# Side-chain swaps in a nanobody against Cgi121

The target is the EKC/KEOPS complex subunit Cgi121 from Schizosaccharomyces pombe.

Target sequence: MILPLFPETQVHVFVYENVSNCAAIHEQLISQNPIYDYAFLDAATILYKKQVYSAIIRALEDRRDEQMKTKTIHSEVILSLSPKTEISSAFRQFSMTKKSKNIVVVKIDSKLTEEEEFERLDKLVEGNRVEFSDEELQKLIDFKVLKKNYKLDPSTLENPLASILSSIALRGYS

Starting nanobody, numbered sequentially along the chain: QVQLVESGGGLVQAGGSLRLSCAASGRTFKSYAMGWFRRAPGKEREFVATISWKGTSTFYTDSVKGRFTISRDHAKNTVSLQMNSLRPEDTAVYYCAATPNYALYSTADEYDYWGQGTRVTVSA

Folding the sequences together gives this model.
């Protein structure tokens, strides 16, 4: 996918359900294995495609403006999902963990087609790929986790998307 | 909660300038991306310009680059479109639009809130 503001940056997003090897992937991420250079997100925290795209755009804008807080663009995407500025909190709340069952995987600055990137990623993830769509994401979300992460209350649940996107946009300014 | 009201339209000679303004209300507006669209007689609505909530990112359709400038004022809760070197082809109803998306979009389907529009007529 090509974003209009970042026409030279190719982005791919993949969703996997029923992943059996999150513990192994997590070990490789801790070891900083370059083959695993993706943002691995817990799908229990992601309800909307626009949630992921907004975090990607924020991360790319911060890179362009030399305002990144983390060492890699993929870690910056994880931070950008959070309404708060603390890096460790963002990773605890949004990153895939050893206990995760479903994941969203983001690749930024890809030099491969979506299918080529998928073939590479599919060798690393033991799970079933599903469509990156609001329909599939709704099946994987944990609404209790979503409400806690974005401090959604009953008065804001009518349109949680607007509240979530505002939190992503305003991080550091509210 | 977001309410958008455009102003500043009118009749102007080719080569002239006009400044459109869009007043927005609602506390959540400060996190919204804002855009301008236009509809010429007999044509579909087309993208003109968009600006991020911080005002640091802008995107323009090719036909207005260098002539139109989008800007916003958080203190006044407004977005503006400065239109210079106007051409008869710029004649249209101009609409202000807003989306809670952080992303900058150039398609109308991505904008949730719309103003009623203000008419701009550029005479030869």
């Amino acid at each position: 996918m090509i974003l209009p503001l970042f026409p030279e940056t190719q982005v791919h997003v993949f969703v996997y359900e029923n992943v059996s090897n999150c513990a192994a992937i997590h070990e490789q991420l801790i070891s900083q294995n370059p083959i695993y250079d993706y943002a691995f997100l817990d799908a229990a925290t992601i309800l909307y495609k626009k949630q992921v795209y907004s975090a990607i755009i924020r991360a790319l804008e911060d890179r362009r403006d030399e305002q990144m807080k983390t060492k890699t663009i993929h870690s910056e995407v994880i931070l950008s999902l959070s309404p708060k500025t603390e890096i460790s909190s963002a990773f605890r709340q949004f990153s895939m963990t050893k206990k995760s069952k479903n994941i969203v995987v983001v690749k930024i600055d890809s030099k491969l087609t979506e299918e080529e990137e998928f073939e590479r990623l599919d060798k690393l993830v033991e799970g079933n790929r599903v469509e990156f769509s609001d329909e599939e994401l709704q099946k994987l979300i944990d609404f209790k986790v979503l409400k806690k992460n974005y401090k959604l209350d009953p008065s804001t649940l009518e349109n949680p998307l607007a509240s979530i996107l505002s939190s992503i946009a305003l991080r550091g300014y509210s | 909660q977001v309410q958008l009201v455009e102003s500043g339209g009118g009749l102007v000679q080719a080569g002239g300038s006009l400044r459109l303004s869009c007043a927005a209300s609602g506390r959540t507006f400060k996190s919204y991306a804002m855009g301008w669209f236009r509809r010429a007689p007999g044509k579909e609505r087309e993208f003109v310009a968009t600006i991020s909530w911080k005002g640091t990112s802008t995107f323009y359709t090719d036909s207005v680059k260098g002539r139109f400038t989008i800007s916003r004022d958080h203190a006044k809760n407004t977005v503006s479109l400065q239109m210079n070197s106007l051409r008869p082809e710029d004649t249209a109803v101009y609409y202000c639009a807003a989306t809670p998306n952080y992303a900058l979009y150039s398609t109308a389907d991505e904008y949730d809130y719309w103003g009623q529009g203000t008419r701009v007529t550029v005479s030869a």

All structures and binding changes described here are computational predictions, not experimental observations.

## Step 1: S31N

Problem: Binder Ser31 lies in CDR1, and its contacts are unknown because the starting design cannot be placed reliably on the target. Does S31N confer improved recognition?

Solution: No, predicted recognition worsens. Placement remains uncertain with the longer amide side chain, so no contacts explain the decline. The start remains the parent sequence.

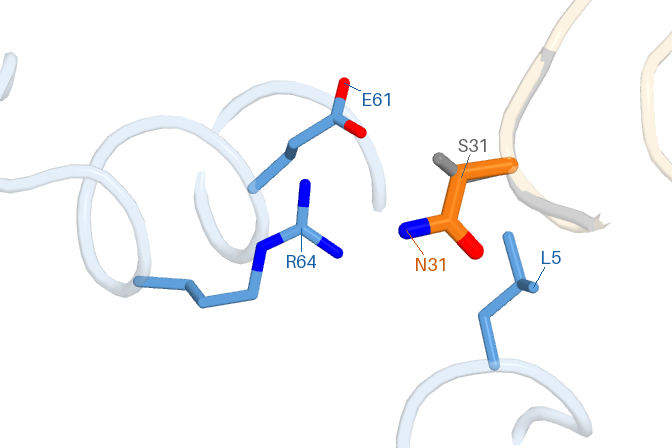
S31N near target Leu5, Glu61 and Arg64, with the old binder laid onto the new pose (old side chain gray, new orange, target blue). These views use one predicted model apiece and draw its polar contacts as dashes; only those that persist from model to model count as bonds in the text.

## Step 2: S31Y+E110Q

Problem: These swaps put a ring at Ser31 and remove the charge of Glu110 in CDR3, neither of which has known partners. Predict the outcome of S31Y+E110Q on complex formation.

Solution: Complex formation is predicted to be disfavoured. No dependable binding geometry emerges, and the two effects cannot be separated. Both swaps are dropped.

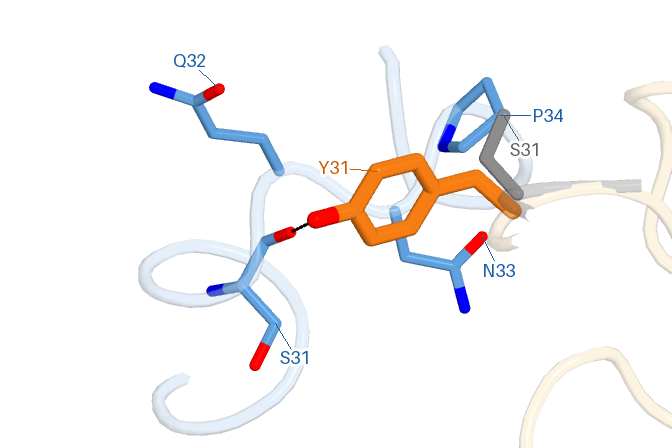
The binder's S31Y near target Ser31, Gln32, Asn33 and Pro34, with the old binder overlaid on the new pose.

## Step 3: S31N+Y102L

Problem: Asparagine again replaces Ser31, while leucine replaces aromatic Tyr102 in CDR3. With no parent contacts to go on, does S31N+Y102L help or hurt?

Solution: It hurts, by prediction, and the complex is still poorly defined. Since S31N is unfavourable alone, the loss cannot be pinned on Y102L. The parent sequence stands.

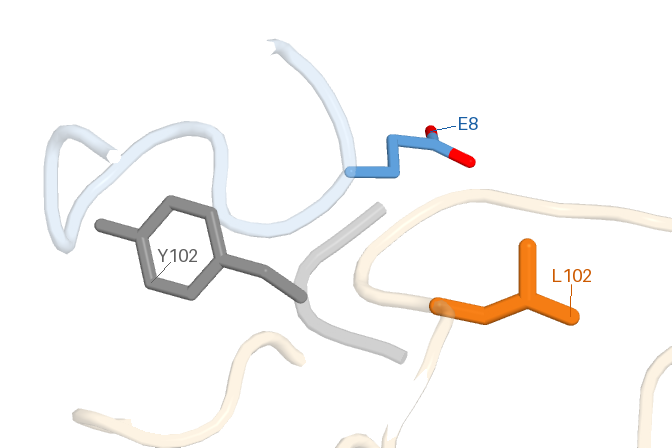
Y102L near target Glu8, with the old binder overlaid on the new pose.

## Step 4: S31G+T56S

Problem: Ser31 loses its side chain and Thr56 in CDR2 loses a methyl group; neither has assignable contacts. What is your best estimate: does S31G+T56S strengthen, weaken or preserve binding?

Solution: It strengthens binding, by this estimate, and the nanobody now has a well-defined placement. Gly31 grazes target Ser166, Ala169 and Leu170, while the Ser56 backbone hydrogen-bonds to target Arg64. Less bulk may let the loops settle against these helices, though neither swap earns the credit alone. This variant becomes the parent sequence.

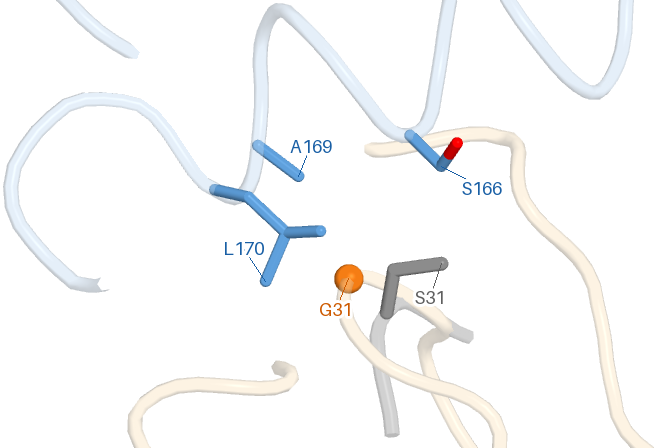
S31G beside target Ser166, Ala169 and Leu170.

## Step 5: W53Y+S56T

Problem: In CDR2, Trp53 rests against target Leu170, and Ser56 bonds through its backbone to target Arg64. Make a call on W53Y+S56T: keep, cut, or indifferent?

Solution: Cut; predicted binding worsens greatly, and the nanobody loses its reliable placement. The smaller ring may cover Leu170 poorly, or the restored methyl may crowd the loop, but this step cannot tell which.

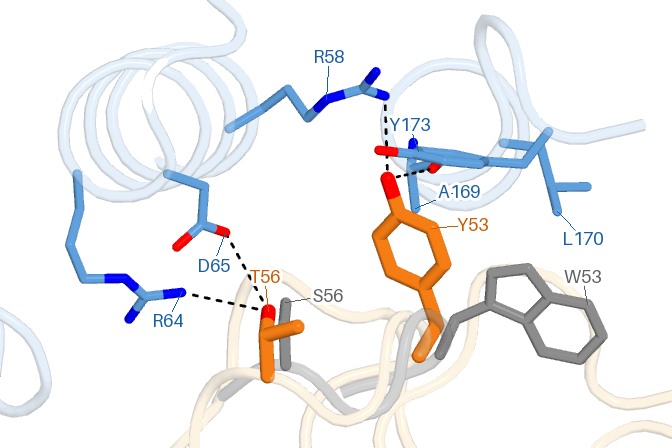
W53Y+S56T with target Arg58, Arg64, Asp65, Ala169, Leu170 and Tyr173.

## Step 6: W53F

Problem: Here only Trp53, the partner of target Leu170, changes. Is the W53F variant going to bind the target worse?

Solution: Yes, it is predicted to bind far worse, with no trustworthy placement. Phenylalanine is also aromatic and hydrophobic, so the size and shape of tryptophan's double ring probably matter. Trp53 stays.

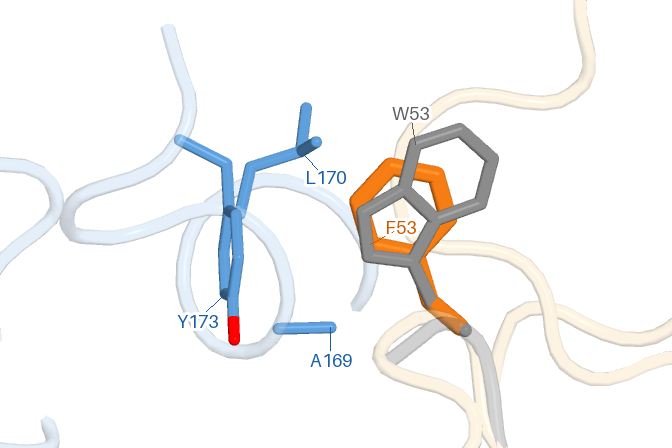
W53F beside target Ala169, Leu170 and Tyr173.

## Step 7: N101G

Problem: Asn101 in CDR3 lies against target Leu165. Does N101G confer improved recognition of the target?

Solution: Yes, predicted recognition improves greatly. Gly101 only brushes target Leu165, Ser166 and Ala169, but CDR2 engages further: Ser52 hydrogen-bonds to target Glu61, Lys54 leans on that glutamate, and Ser56 hydrogen-bonds to target Asp65. A salt bridge from binder Glu110 to target Lys50 is lost. Removing the side chain probably lets the whole nanobody seat better. N101G joins the parent sequence.

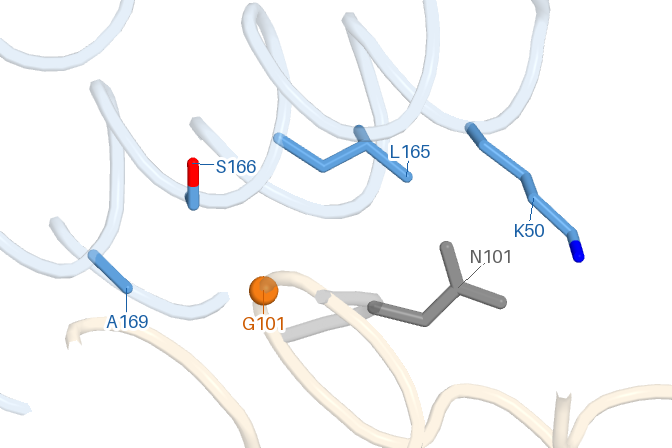
N101G with target Lys50, Leu165, Ser166 and Ala169.

## Step 8: G101Y

Problem: Tyrosine offers a broad ring where Gly101 skims target Leu165, Ser166 and Ala169. Predict the outcome of G101Y on complex formation.

Solution: Complex formation is predicted to be strongly disfavoured. Tyr101 contacts target Lys50, Tyr53 and Leu165, and binder Leu104 and Tyr105 gain contacts in the target's N-terminal loop. However, Ser52 and Lys54 let go of target Glu61, and Lys54 loses its salt bridge to target Asp65. The ring seems to shift the nanobody at the expense of CDR2. Gly101 stays.

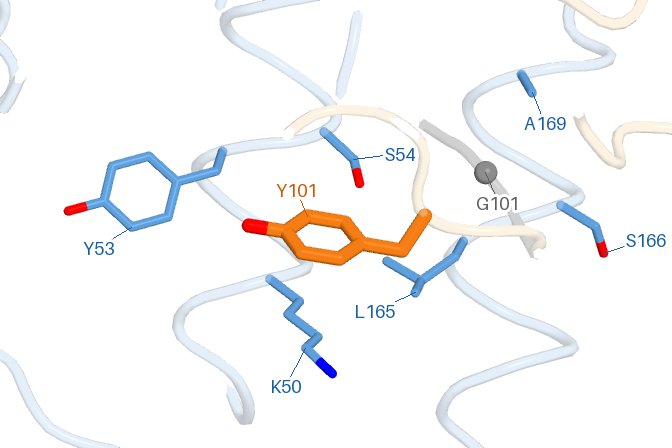
G101Y with target Lys50, Tyr53, Ser54, Leu165, Ser166 and Ala169.

## Step 9: G31L

Problem: Binder Gly31 lightly meets target Ser166 and the nonpolar Ala169 and Leu170. Does G31L help or hurt?

Solution: It hurts predicted binding severely, and the complex becomes ill-defined. Although leucine matches the nonpolar neighbours chemically, there is probably no room for it against this helix. The parent sequence keeps Gly31.

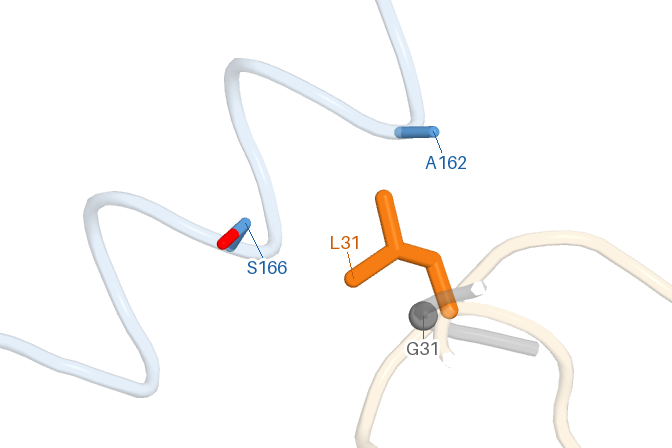
G31L near target Ala162 and Ser166, with the old binder overlaid on the new pose.

## Step 10: S57Y

Problem: Ser57 in CDR2 hydrogen-bonds to target Glu61 and Arg64. Would you estimate that S57Y strengthens, weakens or preserves binding?

Solution: It weakens binding greatly, by this estimate. Tyr57 presses against target Leu5, Phe6, Ile57 and Glu61, and its backbone hydrogen-bonds to Glu61. Binder Trp53 and Lys54 gain contacts, while Ser56 loses a hydrogen bond to target Arg64. These changes do not readily explain so large a loss; the ring may simply be too bulky. The swap is dropped.

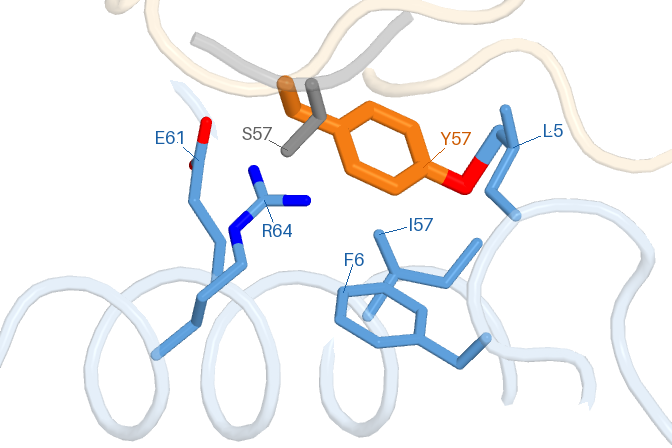
S57Y with target Leu5, Phe6, Ile57, Glu61 and Arg64.

## Step 11: S57A

Problem: Alanine removes the hydroxyl from Ser57, the hydrogen-bonding partner of target Glu61 and Arg64. Make a call on S57A: keep, cut, or indifferent?

Solution: Keep; predicted binding improves slightly. Ala57 sits against target Glu61 and hydrogen-bonds to it through the backbone. Trp53 reaches target Ala169, and Lys54 adds a salt bridge to target Asp62 and contact with Asp65, while Ser56 loses a hydrogen bond to Arg64. The same neighbouring changes accompany S57Y, which suggests that size at position 57 separates the two outcomes. S57A enters the parent sequence.

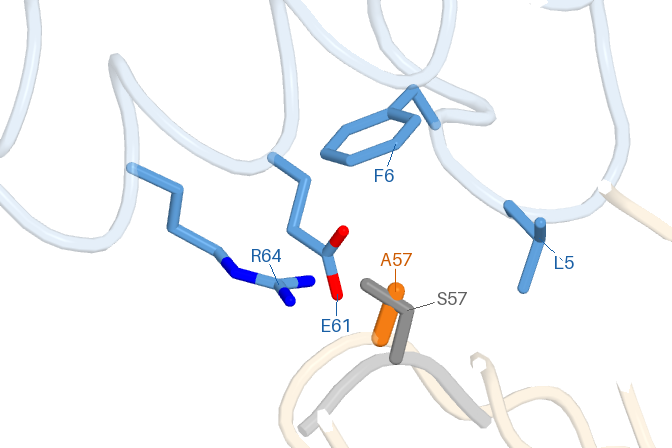
S57A with target Leu5, Phe6, Glu61 and Arg64.

## Step 12: K54Y

Problem: Lys54 in CDR2 lies along target Glu61, Asp65 and Tyr173, forms salt bridges with Asp62 and Asp65, and hydrogen-bonds to Gln67. Is the K54Y variant going to bind worse?

Solution: Yes, worse, according to the prediction. Tyr54 contacts target Arg58, Glu61 and Tyr173 and hydrogen-bonds to the backbone of Ala169, Leu170 and Arg171. Binder Trp53 and His74 gain contact with target Tyr173, but Trp53 leaves Ala169 and binder Tyr32 leaves target Ser166. The long, rigid side chain may disturb packing along that helix. Lys54 stays.

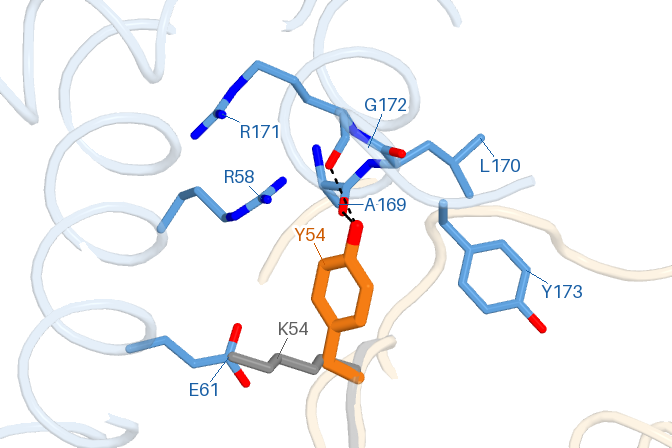
K54Y with target Arg58, Glu61 and Ala169 through Tyr173.

## Step 13: K54V

Problem: Small, uncharged valine replaces Lys54, the salt-bridge partner of target Asp62 and Asp65. Does K54V confer improved recognition?

Solution: No; predicted recognition is essentially unaffected. Val54 retains contact with target Glu61 and Tyr173 but lacks lysine's polar bonds, and binder Pro100 parts from target Leu165. The salt bridges apparently add little net benefit, perhaps because pairing charges means stripping water from them. The parent sequence is unchanged.

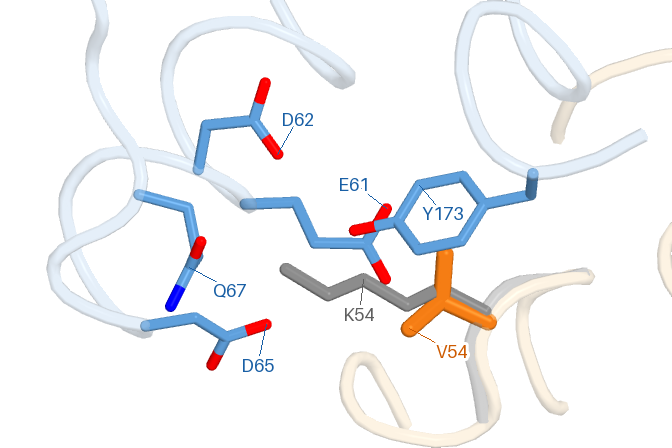
K54V with target Glu61, Asp62, Asp65, Gln67 and Tyr173.

## Step 14: K54I

Problem: Isoleucine, one carbon larger than valine, replaces Lys54 between the target's acidic patch and Tyr173. Predict the outcome of K54I on complex formation.

Solution: It is predicted to leave complex formation about the same. Ile54 touches target Arg58, Glu61 and Tyr173, again suggesting that modest nonpolar packing can stand in for the charge. The swap is not carried forward.

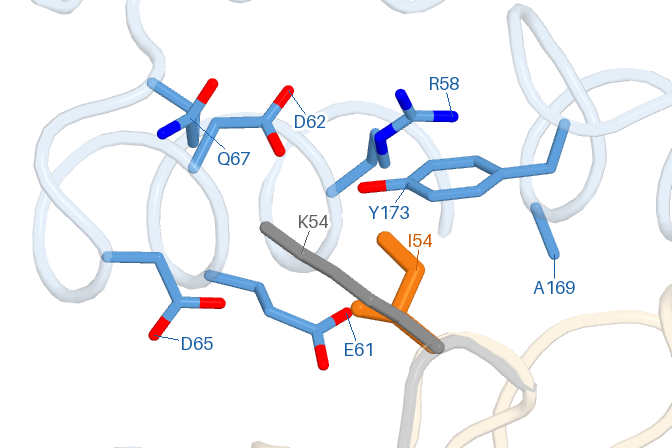
K54I with target Arg58, Glu61, Asp62, Asp65, Gln67, Ala169 and Tyr173.

## S31G+T56S+S57A+N101G

The best design carries these four swaps, has a confidently modelled interface and is predicted to bind far better than the start.

Final sequence: QVQLVESGGGLVQAGGSLRLSCAASGRTFKGYAMGWFRRAPGKEREFVATISWKGSATFYTDSVKGRFTISRDHAKNTVSLQMNSLRPEDTAVYYCAATPGYALYSTADEYDYWGQGTRVTVSA

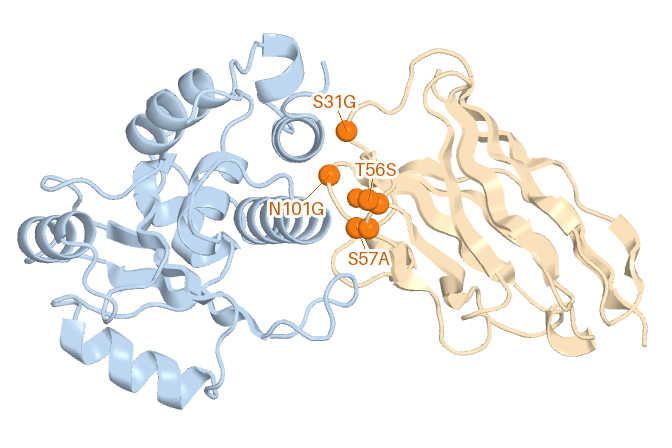
The whole final complex, with the target pale blue, the binder pale orange and side chains that differ from the start as orange spheres.

## What Cgi121 wants from a binder

The predictions favour an interface carried by CDR2 and CDR3. Target Glu61 is its polar hub, hydrogen-bonding with binder Ser52, Ser56, Tyr102 and the Ala57 backbone. Trp53 covers target Ala169 and Leu170, and Tyr102 spans target Leu5, Ser54, Ile57, Arg58 and Ala169. Among untested binder positions, Phe59 and Tyr105 meet the target's N-terminal loop, Pro100 meets Ala162 and Leu165, and Leu104 meets Lys50 and Tyr53.

Around the large side chains, the predictions favour small binder residues: glycine at 31 and 101, alanine narrowly over serine at 57, and serine at 56, although that swap is never tested alone. Position 54 accepts lysine, valine or isoleucine about equally. The changes to avoid are a smaller ring at 53, added bulk at 31, and tyrosine at 54, 57 or 101, where new local contacts come with weaker predicted binding.